# Varying a minibinder against a DUF2867 domain-containing protein

The starting design was a 63-residue minibinder with two helices joined by a loop. Its target was a DUF2867 domain-containing protein from Bacteroidota, possibly a single domain of it.

Target sequence: MNLKVNKVNVDKAFLANKYLPANYADAFECIAPISNHVTPDHLQVAFWGSEKSWIKALFKLRNMLVKPFGLKTSKKESTVSIAMCIEKGTSHHIASVSDRSPNETILLLDDRHLKAYISISIAEAEDDLKRVTVCTIVHFHNWFGYLYFYSIDLFHSIVVRSMLKRSIRANLQKSYNHFPIL

Starting binder: MRELDPAKLTPEERAEVIRLFRRKNEAFRALGFPESDYNPEKFRRYAAAVRAYERRIEELLAQ

A model of the two together, with the target as the first chain:
């Protein structure tokens, strides 16, 4: 199933808008027939649970570049770790939930060279469809954070689009399998 | 998502929930997941079927 992902502006109505202005911001939206019972937390968990080996390689490269400067490194980010952070409201390594509303969950990834806020929100669209939007908002702590982020900026767009599509697909399958009576 | 107690439903209510569940599943299968191409009409049909099913569940839980 091919989902359409469009680049959009960060809407002023998003909870994430409170972290603007920032050094970098983008947003991508997808219109999909997801259930009313799918929450932004479900989409966040699935979004991070679709790690591919090339995405892992990008995180390893980032960690190699920042390690000589004494910055935090991510040893392993797994679906279980992100899920526990979201479900229990606890910090895990560099990740935490920075804000939440009924329609939006914001994850903070913070280290010495940058902060990244990753927001996933759900809005009503026409014909009982949902508009799912992922926002990336980045504040650089130093010039190295700027250099690092913009060196992988092209891949950022490709990665985020891929992760959004897989998050939506995972949650479509959950809704299909749910039967409330035997 | 909360579950219905089947013992608290009339036979008519149970039949209606089963029918709506079947229609939801038929609309999902029509999507051709995961191999089909994007189809906005099939998306709308599935969304409507899910909404009808879930709305009825919510109504029954509220009574």
């Amino acid at each position: 199933m091919n989902l359409k992902v469009n680049k959009v502006n960060v809407d002023k109505a998003f909870l994430a808008n409170k972290y603007l202005p920032a050094n970098y911001a983008d947003a991508f939206e997808c219109i999909a027939p997801i259930s009313n019972h799918v929450t932004p937390d479900h989409l966040q968990v699935a979004f991070w649970g679709s790690e591919k080996s090339w995405i892992k390689a990008l995180f390893k490269l980032r960690n190699m570049l920042v390690k000589p400067f004494g910055l935090k490194t991510s040893k392993k980010e797994s679906t279980v770790s992100i899920a526990m952070c979201i479900e229990k409201g606890t910090s895990h390594h560099i990740a935490s939930v920075s804000d939440r509303s009924p329609n939006e969950t914001i994850l903070l990834l913070d280290d010495r060279h940058l902060k990244a806020y990753i927001s996933i929100s759900i809005a009503e669209a026409e014909d009982d469809l949902k508009r799912v939007t992922v926002c990336t908002i980045v504040h650089f702590h130093n010039w190295f954070g700027y250099l690092y982020f913009y060196s992988i900026d092209l891949f950022h767009s490709i990665v985020v689009r891929s992760m959004l599509k897989r998050s939506i697909r995972a949650n479509l399958q959950k809704s299909y399998n749910h039967f409330p009576i035997l | 998502m909360r579950e219905l107690d089947p013992a608290k439903l009339t036979p008519e209510e149970r039949a209606e929930v089963i029918r709506l569940f079947r229609r939801k599943n038929e609309a999902f299968r029509a999507l051709g997941f995961p191999e089909s191409d994007y189809n906005p009409e099939k998306f709308r049909r599935y969304a409507a079927a899910v909404r009808a099913y879930e709305r009825r569940i919510e109504e029954l839980l509220a009574q």

All structures were computed, as was every verdict on whether a mutation helped, hurt or made no difference; nothing was measured.

The binder's first helix lay along the target's C-terminal stretch, with Phe21 against target His178 and Phe179, and Asn25 and Phe28 against target Tyr176. The connecting loop made backbone hydrogen bonds to target Met1 and Asn2. On the binder's second helix, Phe43 nestled among target Met1, Leu3, Ala32 and Pro33, while Ala47 faced target Pro33 and Asp128. Binder Arg44 and Arg51 formed salt bridges with target Asp127 and Asp128, respectively, and binder Glu54 hydrogen-bonded to target Ser35 and Asn36.

Each candidate was made from, and compared with, the best design so far, called the incumbent. Mutations always refer to binder positions.

## M1H/E3R/V50L

The M1H/E3R/V50L variant was predicted to bind more avidly than the starting design and became the incumbent. Binder Leu50 kept valine's contact with target Ser35, Arg3 only grazed target Pro180, and His1 gave up methionine's packing against target His37 and His178. Meanwhile, binder Arg51 traded its salt bridge for hydrogen bonds to the backbones of target Ile34 and Asp128, plus contact with target Asn36. That rearrangement may explain the gain, but no single mutation can be credited.

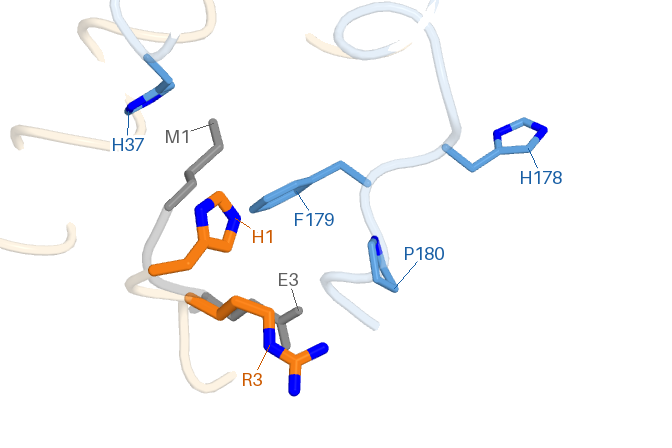
E3R and M1H, with old side chains in gray, new ones in orange, and target His37, His178, Phe179 and Pro180 in blue. Here and below, any dashes link polar atoms that lie close in one sampled model; the text counts only contacts that most of the models share.

## R3M/R14L/E35K

Under R3M/R14L/E35K, the interface was expected to become much weaker. In the incumbent, Arg14 rested against target Leu182, while Arg3 and Glu35 only brushed target Pro180 and Met1. The candidate could not be placed reliably on the target, and these modest contacts do not explain so large a loss.

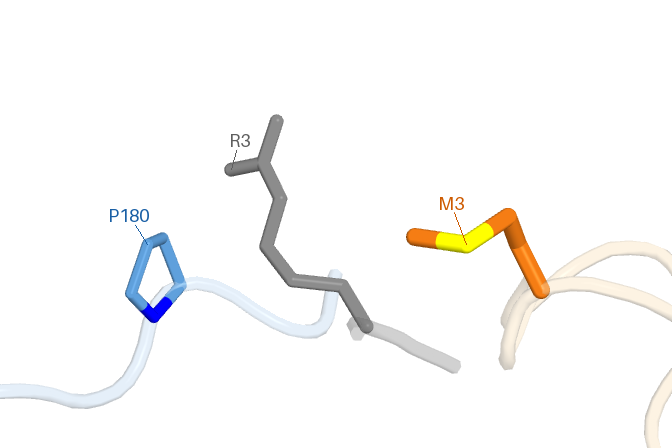
R3M near target Pro180, with the candidate overlaid on the incumbent's pose.

## P6L/A47N/Y53L

The computed effect of P6L/A47N/Y53L on binding was a large reduction, and no dependable complex emerged. Binder Ala47 had fitted against target Pro33, Asp128 and Leu129, where a larger, polar asparagine may have lacked room. Binder Pro6 had touched target Leu182, and Tyr53 had skimmed target Phe179 and Ile181, so those changes could also have contributed.

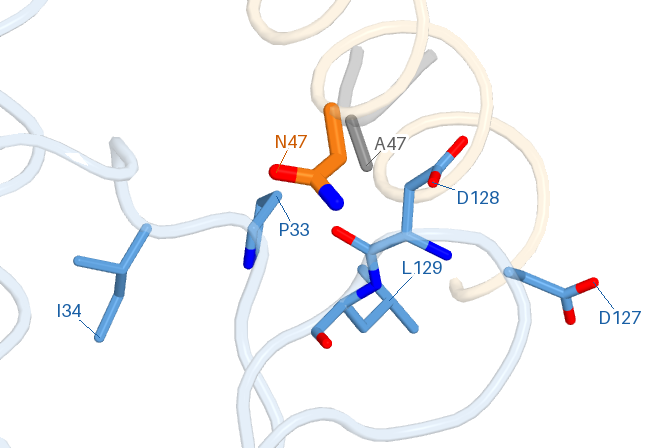
A47N overlaid on the incumbent's pose, beside target Pro33, Asp128 and Leu129.

## F33L/A47L

The F33L/A47L variant was predicted to bind far less avidly than the incumbent, and its placement was uncertain. Binder Phe33 had lain against target Met1, Arg169 and Gln173, and leucine offered a smaller surface there. At binder position 47, leucine added bulk where a methyl group had sufficed, again suggesting crowding.

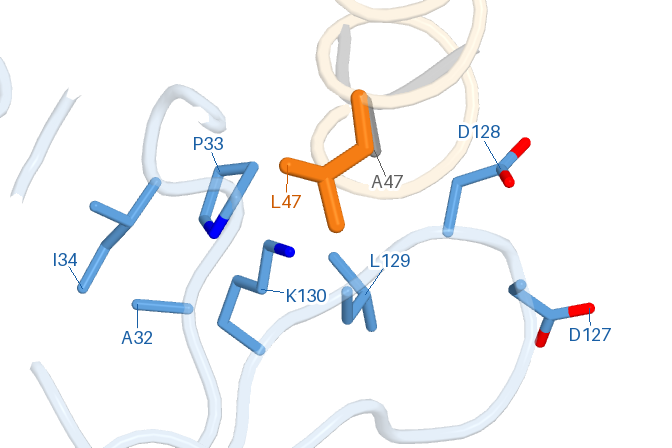
A47L superimposed on the incumbent's pose, among target residues including Pro33, Asp128 and Leu129.

## R3M/P6W/E54T

With R3M/P6W/E54T, the modelled interface became much weaker, leaving no trustworthy pose. Binder Glu54 had hydrogen-bonded to target Ser35 and Asn36 and leaned on target His37, a network that the shorter threonine probably could not span. The candidate also replaced binder Pro6, next to target Leu182, with a bulky tryptophan, and removed the charge of the lightly engaged Arg3.

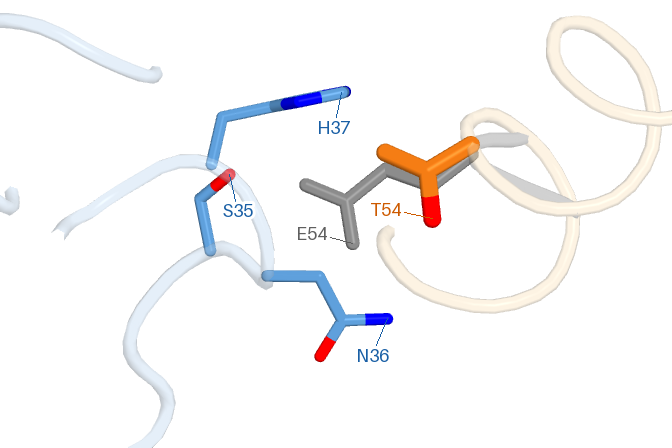
E54T laid onto the incumbent's pose, with target Ser35, Asn36 and His37.

## F21Q/S36W/F43W

The predicted effect of F21Q/S36W/F43W was a reduction in binding. Binder Gln21 only grazed target His178 and Pro180, whereas phenylalanine had packed against target His178 and Phe179. Binder Trp36 reached target Leu172 but lost serine's backbone hydrogen bonds to target Met1 and Asn2. Binder Trp43 retained target Leu3, Ala32 and Pro33 but let go of Met1, as did binder Leu31, Phe33 and Pro34. The hold on both ends of the target chain appeared to have loosened.

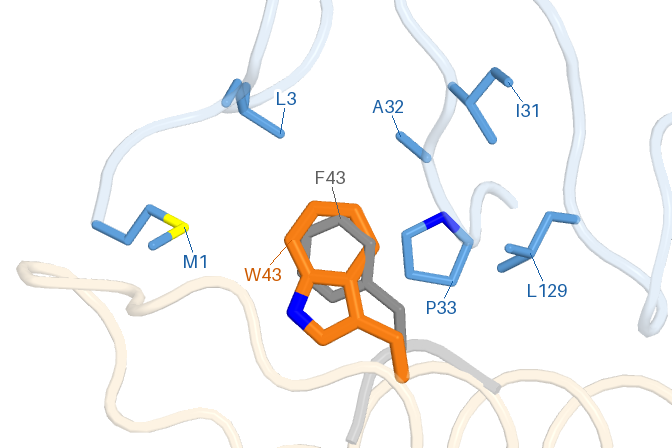
F43W with target Met1, Leu3, Ile31, Ala32, Pro33 and Leu129.

## S36L/D37Y

The S36L/D37Y variant was expected to bind far less avidly than the incumbent. Binder Ser36 had paired with the backbone of target Met1 and Asn2, and binder Asp37 had hydrogen-bonded to that same asparagine. Larger, more hydrophobic side chains may have disturbed this polar loop, although there was no reliable structure to show it.

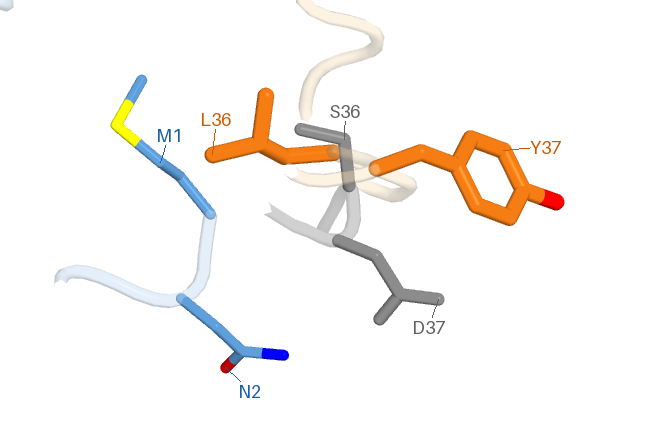
S36L and D37Y overlaid on the incumbent's pose, near target Met1 and Asn2.

## F43Q/A47Q/R51Q

Under F43Q/A47Q/R51Q, the interface was predicted to weaken sharply, and the binder found no convincing position. Glutamine replaced the Phe43 ring in the target's hydrophobic patch, the Ala47 methyl beside target Pro33, and the Arg51 side chain that had bonded to the backbones of target Ile34 and Asp128. Any of these changes along the second helix could have been costly.

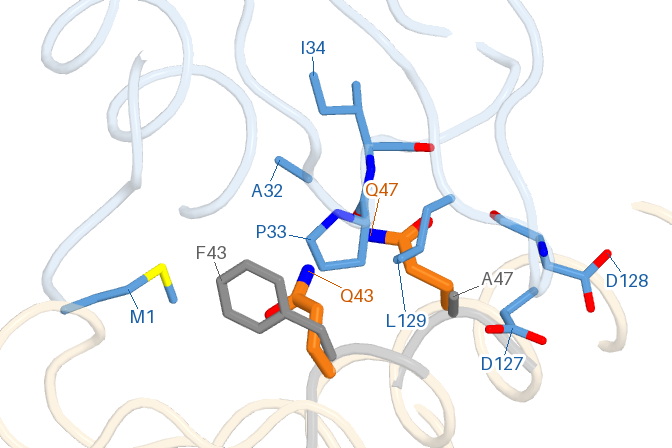
F43Q and A47Q laid onto the incumbent's pose, with target residues including Met1, Ala32, Pro33 and Asp128.

## R14V/F43Y/Y53I

The computed effect of R14V/F43Y/Y53I was a steep drop in binding, with the new contacts unresolved. Tyrosine at binder position 43 may have pushed a hydroxyl into the nonpolar patch around target Leu3 and Pro33. Binder Arg14 had touched target Leu182, and Tyr53 had been only lightly engaged. Their replacements were both β-branched, a shape that helices tend to disfavor.

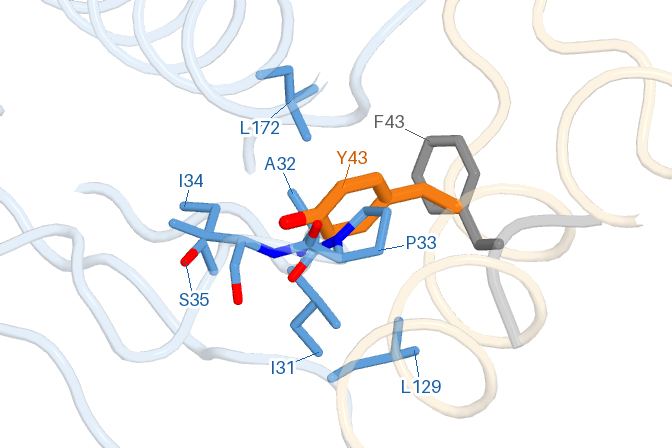
F43Y superimposed on the incumbent's pose, near target Ala32, Pro33, Leu129 and Leu172.

## N25I/E54N

The N25I/E54N variant was predicted to bind much less avidly than the incumbent and yielded no credible pose. Binder Asn25 had rested on target Tyr176, and isoleucine changed both its shape and its polarity. At binder position 54, asparagine could still form hydrogen bonds, but it lacked glutamate's charge and may have fallen short of target Ser35 and Asn36.

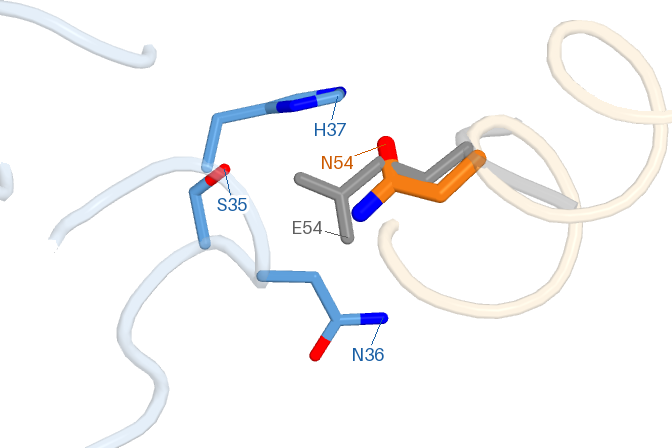
E54N overlaid on the incumbent's pose, facing target Ser35, Asn36 and His37.

## K24L/F33E/E58D

With K24L/F33E/E58D, the interface was expected to be far weaker, and its geometry remained uncertain. Binder Lys24 had only brushed target Ser175 and Tyr176, as had Glu58 the target's His37. Binder Phe33 had been more firmly packed, and a carboxylate may have been unwelcome beside target Met1 despite the nearby target Arg169.

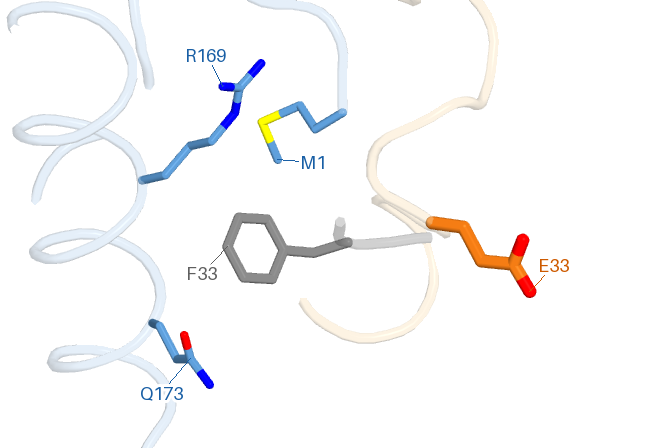
F33E laid onto the incumbent's pose, with target Met1, Arg169 and Gln173.

## F21L/Y38R/A47L

The modelled effect of F21L/Y38R/A47L was a large loss of binding, without a dependable pose. The binder gave up the Phe21 ring that had met target His178 and Phe179, along with Tyr38, which had skimmed target Asn2. Every candidate that enlarged binder Ala47 had now fared badly, consistent with a tight space, though none changed it alone.

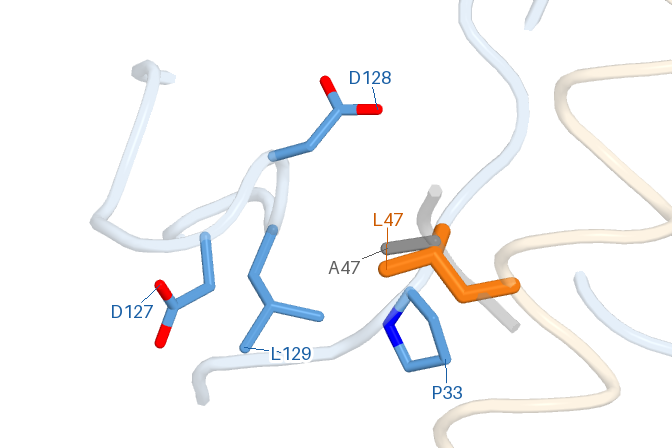
A47L beside target Pro33, Asp127, Asp128 and Leu129.

## R14K/E54R

The R14K/E54R variant was predicted to bind far less avidly than the incumbent and could not be positioned with confidence. Lysine was a conservative substitute for binder Arg14, next to target Leu182. E54R was more drastic, exchanging a negative hydrogen-bond acceptor for a positive donor at target Ser35 and Asn36. Since shorter and longer replacements had all accompanied losses, the carboxylate itself may have mattered.

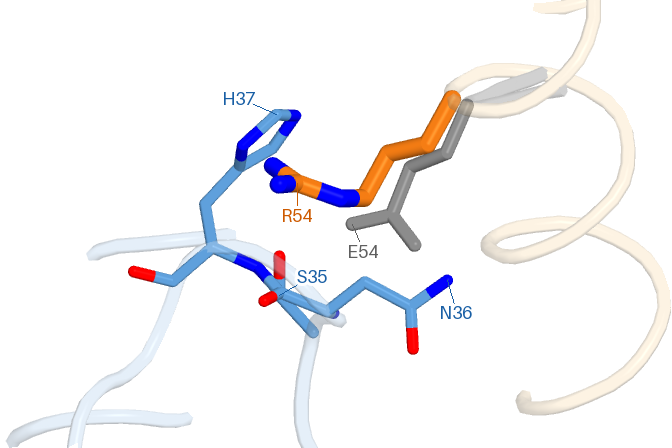
E54R superimposed on the incumbent's pose, with target Ser35, Asn36 and His37.

## R29D/L31H

Under R29D/L31H, the computed interface became stronger, and both mutations were carried forward. Binder Asp29 kept arginine's packing against target Tyr176 and added a hydrogen bond, a natural pairing for a carboxylate and a tyrosine. Binder His31 lost leucine's steady contact with target Met1, and Phe33 left target Gln173. Farther away, binder Arg2 and Arg3 gained hydrogen bonds to target His178 and Phe179, respectively, and Arg3 settled against target Ile181. These gains plausibly outweighed the losses.

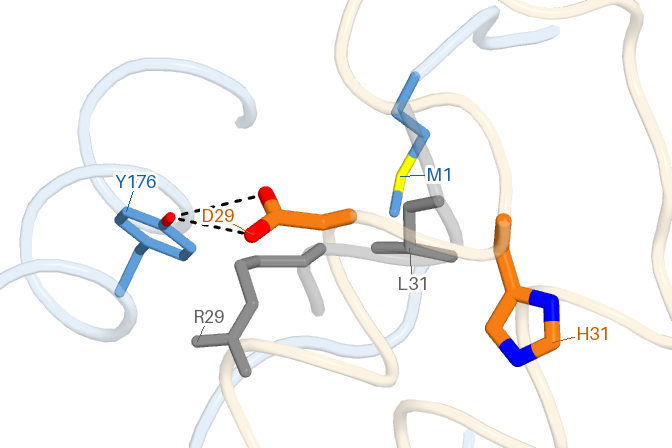
R29D and L31H with target Met1 and Tyr176.

## H1M/F33P

The predicted effect of H1M/F33P on binding was an improvement, making this candidate the incumbent. Binder His1 had by now come to rest on target His37; the restored methionine kept that contact and added packing and a backbone hydrogen bond with target His178. Binder Pro33 touched target Met1 less than phenylalanine had, but neighboring Gly32 gained a backbone hydrogen bond to it. Proline may have stiffened the loop in a useful shape, although neither mutation was tested alone.

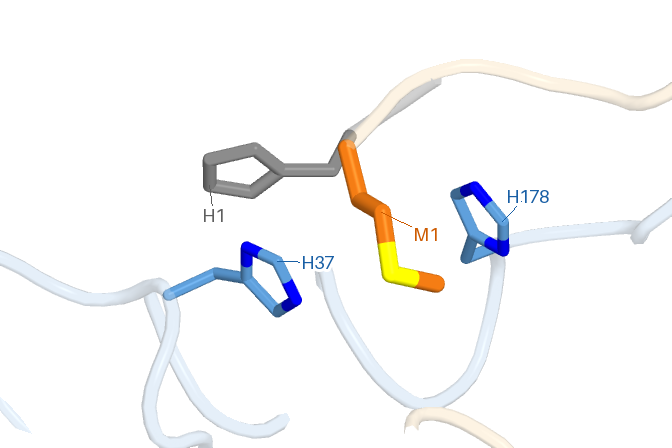
H1M beside target His37 and His178.

## R2H/R51L

The R2H/R51L variant was expected to bind about as well as the incumbent, which was retained. Binder His2 preserved the hydrogen bond to target His178, presumably because it came from the binder's backbone. Binder Leu51 lost arginine's hydrogen bonds and only grazed target Asn36 and Asp128, but it also removed a positive charge near target Lys130. Relief from that repulsion may have offset the lost bonds.

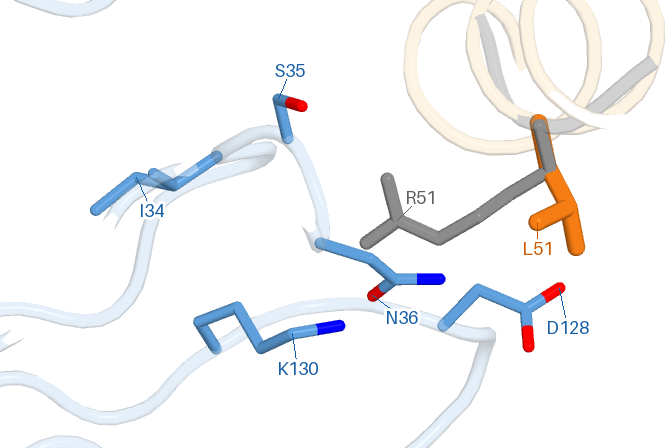
R51L with target Ile34, Ser35, Asn36, Asp128 and Lys130.

## L50P/E58N

Under L50P/E58N, the interface was predicted to become much weaker, and no reliable complex was obtained. Binder Leu50 had packed against target Ser35, and Glu58 had hydrogen-bonded to target His37. Proline lacks a backbone amide hydrogen and probably disrupted the second helix, while the shorter asparagine may have failed to reach the histidine.

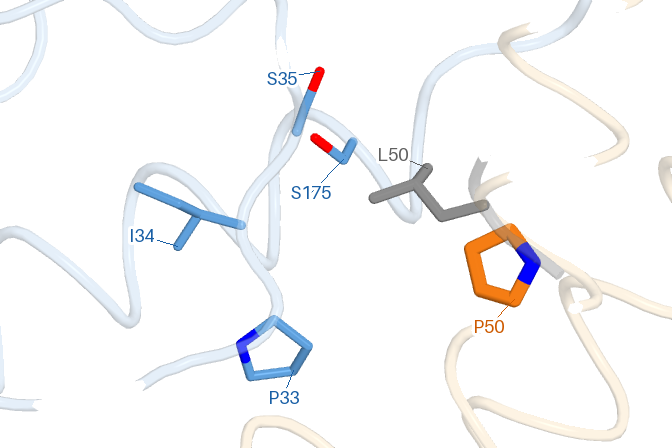
L50P overlaid on the incumbent's pose, near target Pro33, Ile34, Ser35 and Ser175.

## What the target wants from a binder

The best design carried E3R/R29D/L31H/F33P/V50L, with position 1 returned to methionine. It was predicted to bind far better than the start, and its interface was modelled with confidence.

Final binder: MRRLDPAKLTPEERAEVIRLFRRKNEAFDAHGPPESDYNPEKFRRYAAALRAYERRIEELLAQ

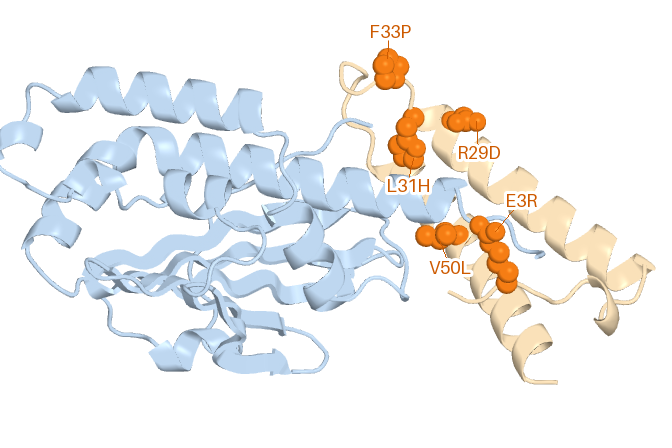
The whole final complex, with the target in pale blue, the binder in pale orange, and side chains that differ from the start as orange spheres.

The predictions favored a binder that held both ends of the target chain. Along the target's C-terminal stretch, that meant backbone hydrogen bonds from the binder's first residues, a long Arg3, hydrophobic Met1, Val17, Ile18 and Phe21, and polar Lys24, Asn25 and Asp29 around target Tyr176. At the target's N-terminus, they favored a loop that offered its backbone through binder Gly32 and Ser36, with proline at position 33.

On the binder's second helix, the preferred set was phenylalanine at 43 for the hydrophobic patch, a small alanine at 47, leucine at 50, and glutamates at 54 and 58 facing the target's Ser35 to His37 loop. Binder positions 2 and 51 appeared more tolerant.

The predictions argued against bulk at binder position 47, polar or larger side chains at 43, large hydrophobic residues at 36 and 37, replacement of Phe21, Arg14 or Glu54, and proline within the second helix. Because every candidate combined mutations, each of these position-by-position preferences remains an inference.